Target, the C-terminal domain-containing bifunctional deaminase-reductase from Micrococcales bacteria: MSTVSAGFSVSLDGFVADEKDDISALYGWMVGAVQQDTELDDMEYTDQGKDANEARSAAFGAIVSGRRTFDLAKGWGGQHPLGVPVVILTHEVPTEWANDGKPFTFVTGGVAEAVAKAKEIAGDDTVAVCGPDVMRQCLEEGLLDEIGVDLVPTLLGKGVPFFAGEGPVQLEKVSADDADGVTHLRYRVVR

Starting binder, a 65-residue miniprotein: GKKITKKEYKILLAKMAIALNGRPPEFKDEDGDTFEDEADSLTPEEEEKVKKELKKILKFHFKRQ

The two are predicted to dock like this:
Amino acid sequence: MSTVSAGFSVSLDGFVADEKDDISALYGWMVGAVQQDTELDDMEYTDQGKDANEARSAAFGAIVSGRRTFDLAKGWGGQHPLGVPVVILTHEVPTEWANDGKPFTFVTGGVAEAVAKAKEIAGDDTVAVCGPDVMRQCLEEGLLDEIGVDLVPTLLGKGVPFFAGEGPVQLEKVSADDADGVTHLRYRVVR
Amino acid sequence: GKKITKKEYKILLAKMAIALNGRPPEFKDEDGDTFEDEADSLTPEEEEKVKKELKKILKFHFKRQ
Repeated sequence: MSTVSAGFSVSLDGFVADEKDDISALYGWMVGAVQQDTELDDMEYTDQGKDANEARSAAFGAIVSGRRTFDLAKGWGGQHPLGVPVVILTHEVPTEWANDGKPFTFVTGGVAEAVAKAKEIAGDDTVAVCGPDVMRQCLEEGLLDEIGVDLVPTLLGKGVPFFAGEGPVQLEKVSADDADGVTHLRYRVVR
Repeated sequence: GKKITKKEYKILLAKMAIALNGRPPEFKDEDGDTFEDEADSLTPEEEEKVKKELKKILKFHFKRQ
């Protein structure tokens, strides 16, 4: 059964972007880390078997995103950059993307339908939830299993909140690691 | 890899904001050009470089979930 997970870089005061949706204060660490990681340069790095690396490199098998993300990405040019199927939560299926054989699934029945479809696609692989709004909807429906936070040592004062839903939502710490002033946190959602 | 230019970095961050947060940044240069105008001005080599870096970022991000 799939794990449903969401993750973000977050300011110390709880924002995923500033009031202009600029993420530069929060993602410099990630760009730096990626540029230093030679394994990512190959892009053909062979995954070790699931048994050997499941705790550290869980495979992801589907993405759940909102319609706005899909439109802003211009349909990912027909395929998400990682080649992973995308389930799009929307009110109305866009005509130009229907029945075209692309790896996109549009759901109009709400976030629970979107997650159920994504789990069908992903099998035992992780379902990734993209965007704080879809994460909030998943939490409200009891559909989110794990939250990852890269806690950046920055105060934004205002911006796009990491969580703008109704709480409290109880979390159990799975791990905490510190590297170069960024604290990498993983939580399980308690239900 | 090749060093990413300041222009390429700004475009990469904008694409990351869309991919990770579902929200485009408010992005104008001093002439009022938008993110889309700046992205459209990339050479094919620059565009491929940004695309490759975005793919690495997304793989790194999702691998950590």

The site included a largely nonpolar helical stretch of the target (Y27 to V34), its loop residues W76, P81 and L82, and strands carrying G7, A128 and D150. The binder met it with helix 1, the following loop and helix 3. Every structure and outcome here was computed, not measured.

Round 1 tried Y9F+L13M+L54F+Q65M, which was predicted to raise affinity. Binder F9 extended its contact from target V31 to S24 and G28, M13 reached target Y27, and F54 settled against target W76 and P81. At the binder's tip, M65 lay against target A6, G7, F60 and A128, where glutamine had made only glancing contact. Fuller nonpolar coverage probably helped, though no replacement was isolated. This became the working design.

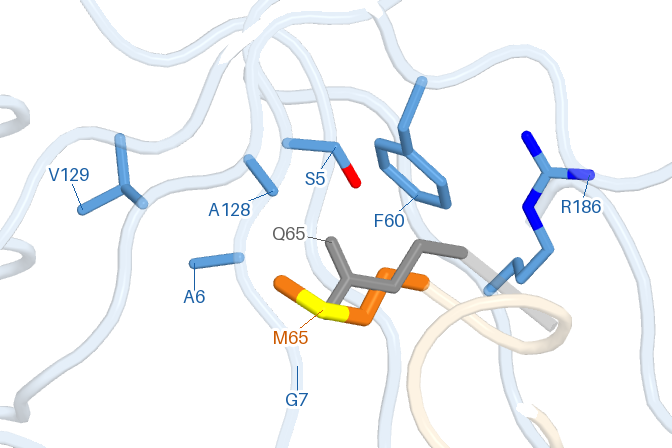
Q65M near target A6, G7, F60 and A128, with the old side chain gray, the new one orange and the target blue. These views use one predicted model apiece and draw its polar contacts as dashes; the text counts only contacts that most of the models share.

In round 2, due to K2I+P24K+E26R+I57V, the modelled interaction was reinforced. Binder R26 formed a salt bridge with target D21 and a hydrogen bond to the target's E19 backbone, so a positive charge plausibly suited this acidic loop. Binder I2 gained a backbone hydrogen bond to target Q35, while K24 and V57 kept their predecessors' partners. All four were carried into the working design.

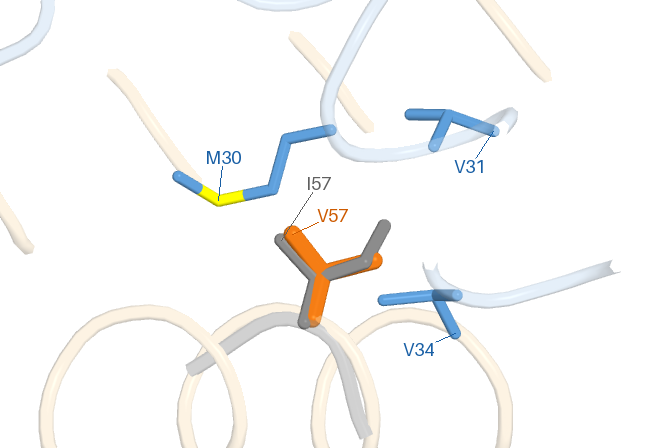
I57V beside target M30, V31 and V34.

Round 3 was L20V+K55L+F62M+R64Y, and the predicted call was no real difference. Binder V20 still met target Y27, L55 leaned on target P81, and M62 retained target F60 and L82. Binder Y64 gave up the salt bridge to target D150, suggesting that it was dispensable or offset. The working design stood.

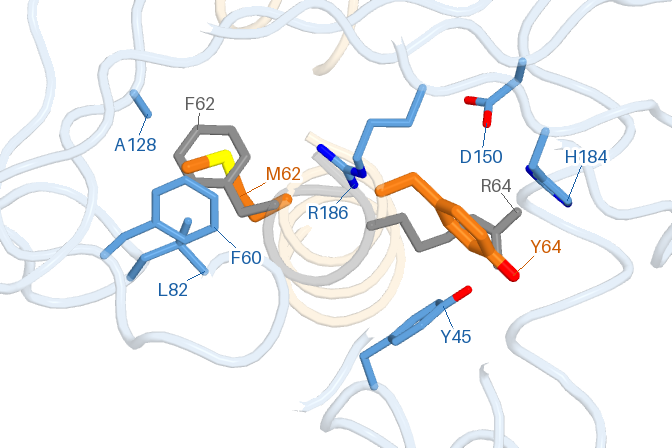
R64Y and F62M among target F60, L82, D150 and H184.

For round 4, G22R+E53D+K63I+R64M, predicted affinity showed a steep decline from the working design. The variant could not be placed reliably, so its contacts are unknown. Binder G22 had made a backbone hydrogen bond to target R68, and an arginine there may have brought crowding and repulsion.

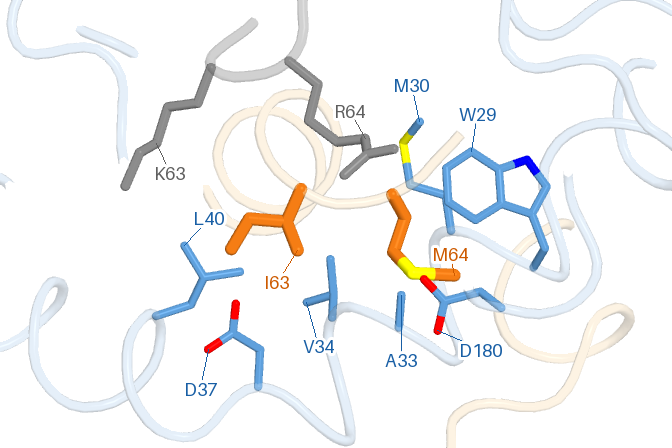
R64M and K63I, laid onto the earlier design's pose, near target W29, M30 and L40.

Versus the working design, round 5's I2M+L12F+K24M+F27L was expected to bind far worse. Binder M2 lost the hydrogen bond to target Q35, but F12 still met target V31, M24 still met target L72, and L27 gained contact with target K20 and D22. These modest shifts do not explain so large a drop.

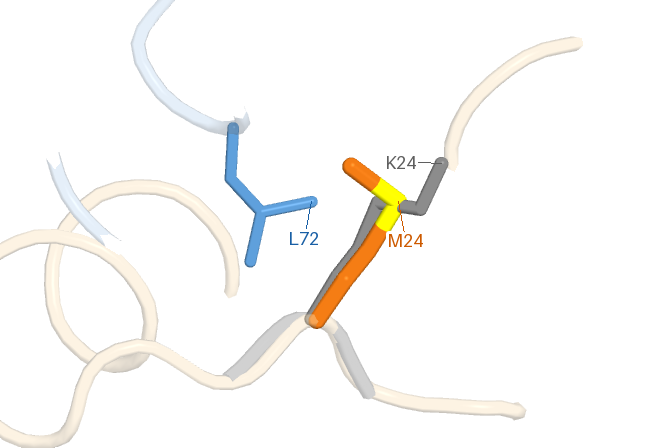
K24M beside target L72.

In round 6, the model suggested that F9R+M13I+P25Y+R64K left affinity much lower than before. Binder R9 only grazed target G28 and V31, I13 no longer reached target Y27, and Y25 lost target D21. Binder K64 kept all of arginine's contacts, which points toward the other replacements, perhaps the charge placed against a nonpolar surface.

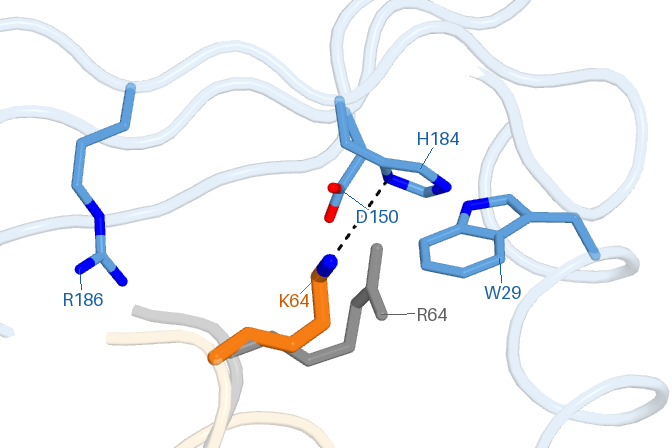
R64K with target W29, D150, H184 and R186.

Round 7 tried I4M+L20E+P25D+M65H, which sharply lowered predicted affinity. Binder E20 lost leucine's contact with target Y27, and D25 put a negative charge beside target D22. Binder H65 hydrogen-bonded to target S5 and D150 but left target A6, F60 and A128. The new bonds apparently could not offset repulsion and lost nonpolar contact.

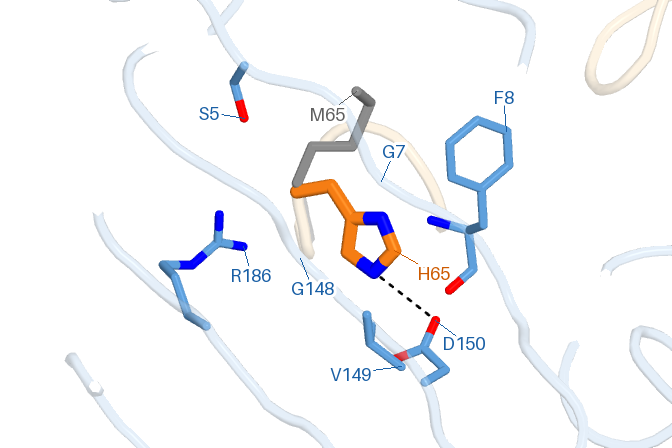
M65H near target S5, G7, G148 and D150.

In round 8, with F9Y+N21I+R26S+E53L, the computed interaction was essentially undisturbed. Binder Y9 kept only target V31, and S26 lost the salt bridge to target D21 while still bonding to the target's K20 backbone. Binder I21 traded a hydrogen bond for nonpolar contact with target F8 and V16, and L53 met target Q35. Gains and losses may have cancelled, and the variant was not adopted.

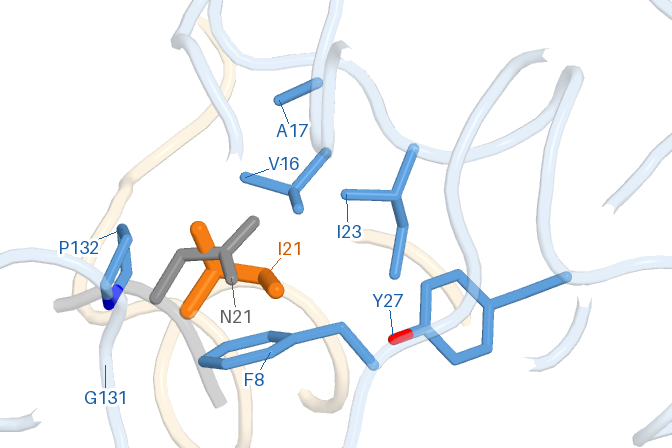
N21I among target F8, V16 and P132.

Round 9 was F9R+F54N+V57I+K63Q, and the predicted call was worse. Binder R9 again made only glancing contact, and N54 lost target W76. Binder I57 kept valine's partners, while Q63 moved from target M43 to A58. Replacing two aromatic rings with polar groups was the likeliest cost.

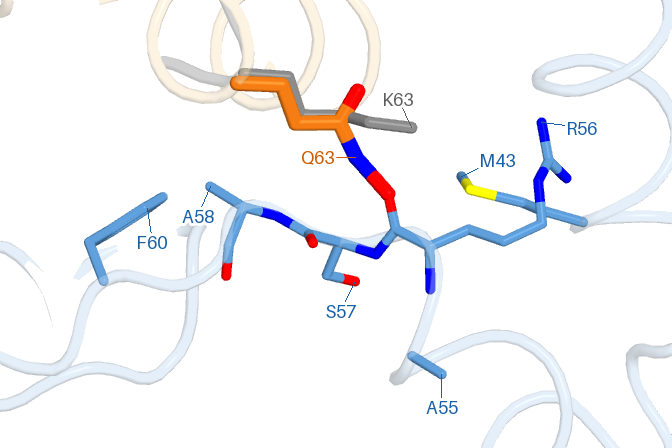
K63Q near target M43 and A58.

For round 10, R23E+K24E+F54V+F62Q, modelled affinity fell well below that of the working design. Binder E23 gained a salt bridge to target R68 but now faced target D21 with a like charge, and E24 stayed on target L72. Binder V54 had no lasting contact, and Q62 kept only target F60, leaving I63, L82 and C130. Both added acidity and lost hydrophobic bulk could have contributed.

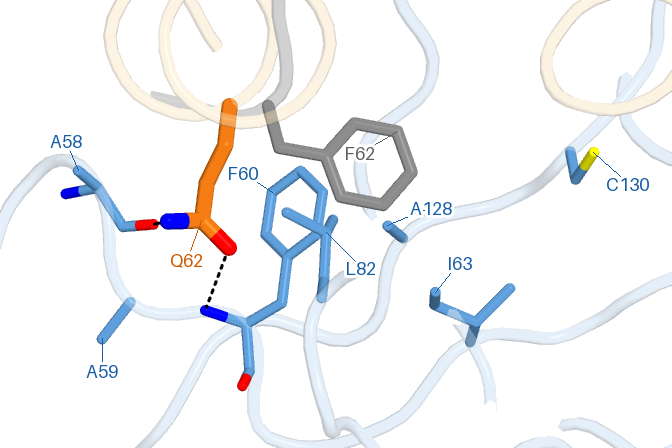
F62Q near target F60, I63, L82 and C130.

Versus the working design, round 11's M13Y+N21W+G22Y+K24R was predicted to bind far worse. No trustworthy binding arrangement emerged. Binder N21 and G22 had sat close against target V16, P132 and R68, where large rings may not have fitted.

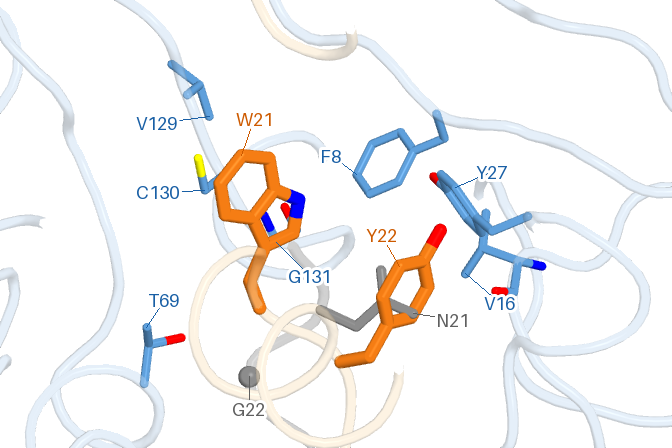
N21W and G22Y, laid onto the earlier design's pose, near target F8, V16, T69 and G131.

In round 12, the model suggested that I2V+F9D+L12M+L58A left affinity far lower. Binder D9 scarcely reached target V31, and A58 lost leucine's hold on target P81 and L82. Binder V2 dropped the bond to target Q35, while M12 stayed on V31. Uncovering two nonpolar patches probably mattered.

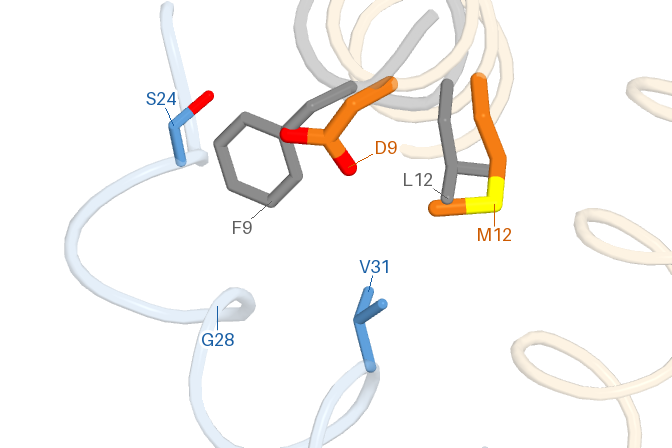
F9D and L12M beside target S24, G28 and V31.

Round 13 tried I18F+F60L+F62A+M65V, which greatly lowered predicted affinity. The model gave no dependable placement. Three replacements shrank binder side chains that had covered target W29, M30, L82 and A128, plausibly weakening the C-terminal anchor. The fourth added bulk where binder I18 had met target L72 and A73.

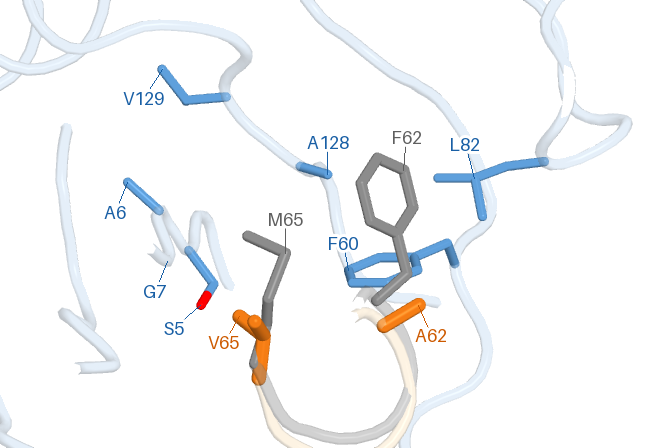
M65V and F62A near target A6, F60, L82 and A128.

In round 14, due to R23E+F54S+V57I+F62M, the modelled interaction was badly undermined. Binder E23 again sat between attraction to target R68 and repulsion from target D21, and S54 lost target W76 and P81. Binder I57 and M62 kept most contacts, and M62 had been tolerated in round 3, so positions 23 and 54 were the stronger suspects.

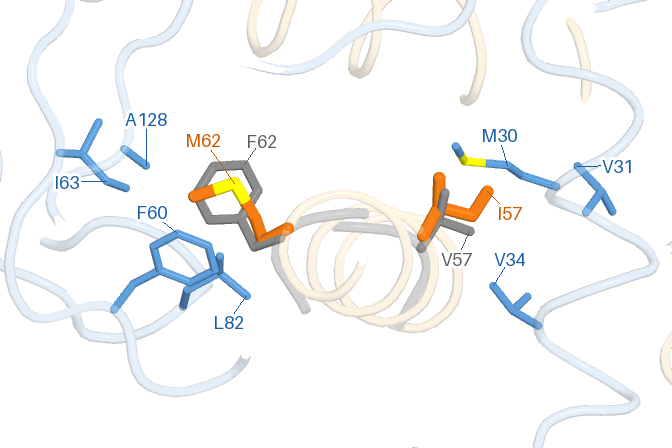
F62M and V57I with target M30, V31, V34, F60 and L82.

Round 15 was P25Y+R26Q+K56F+F60L, and the predicted call was far worse. Binder Y25 kept proline's partners, but Q26 lost steady contact, including the backbone bond that serine had preserved. Binder F56 exchanged a salt bridge with target D41 for contact with target Y45 and N53. Binder L60 retained target M30 but left W29, A33, V34 and L40, suggesting that leucine could not fill the ring's place.

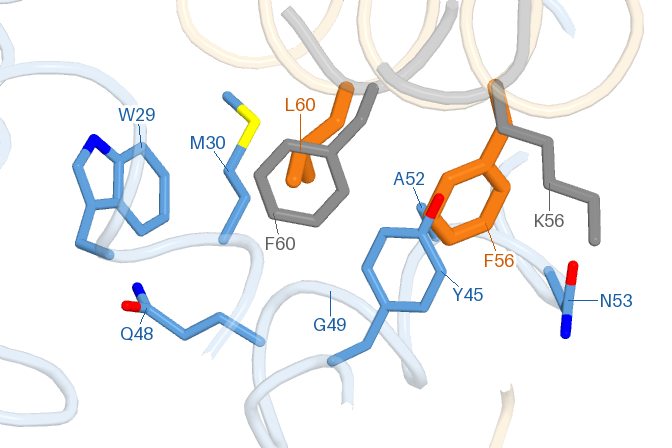
F60L and K56F near target W29, M30, Y45 and N53.

For round 16, F9W+F60L+F62Y+R64F, predicted affinity declined from the working design. Binder W9 and Y62 stayed on nonpolar surfaces, and F64 lay against target W29 and H184 without the D150 salt bridge. Binder L60 touched only target M30, a loss the larger rings elsewhere apparently did not repay.

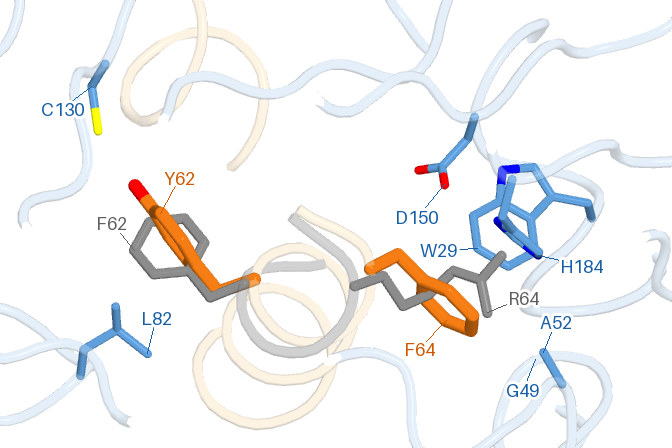
F62Y and R64F near target W29, L82, D150 and H184.

The best design overall was the working design from round 2, carrying Y9F+L13M+L54F+Q65M and K2I+P24K+E26R+I57V. It had a confidently modelled interface and was predicted to bind better than the start.

Final binder: GIKITKKEFKILMAKMAIALNGRKPRFKDEDGDTFEDEADSLTPEEEEKVKKEFKKVLKFHFKRM

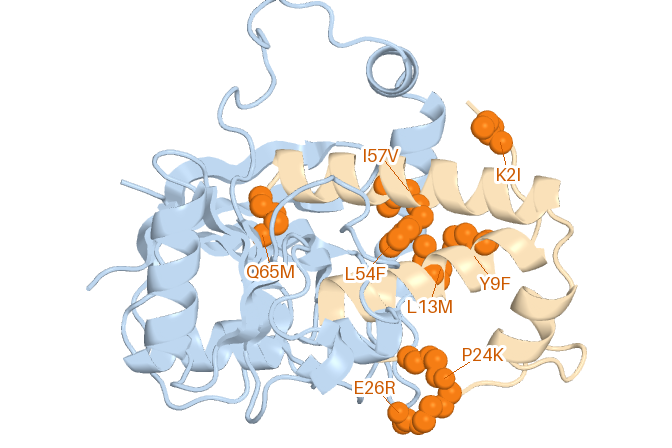
The whole final complex, with the target pale blue, the binder pale orange and side chains that differ from the start as orange spheres.

Because replacements always came in groups, the lessons for single positions are inferences. The predictions favor broad nonpolar coverage: an aromatic ring at binder position 9 against target V31, methionine at 13 reaching target Y27, and phenylalanine at 54 against target W76 and P81. Toward the C-terminus they favor binder L58 on target P81 and L82, binder F60 across target W29 to L40, phenylalanine or methionine at 62 by target F60 and L82, and methionine at 65 by target A6 and A128.

Near target D21 and D22, they favor a basic binder loop, with R23 and a residue at 26 that keeps the backbone bond to target K20. The salt bridges from binder positions 26 and 64 appeared negotiable. The predictions argue against acids at binder positions 20 and 23 to 25, charge at 9, smaller side chains at 54, 58 and 60, and bulk in place of G22.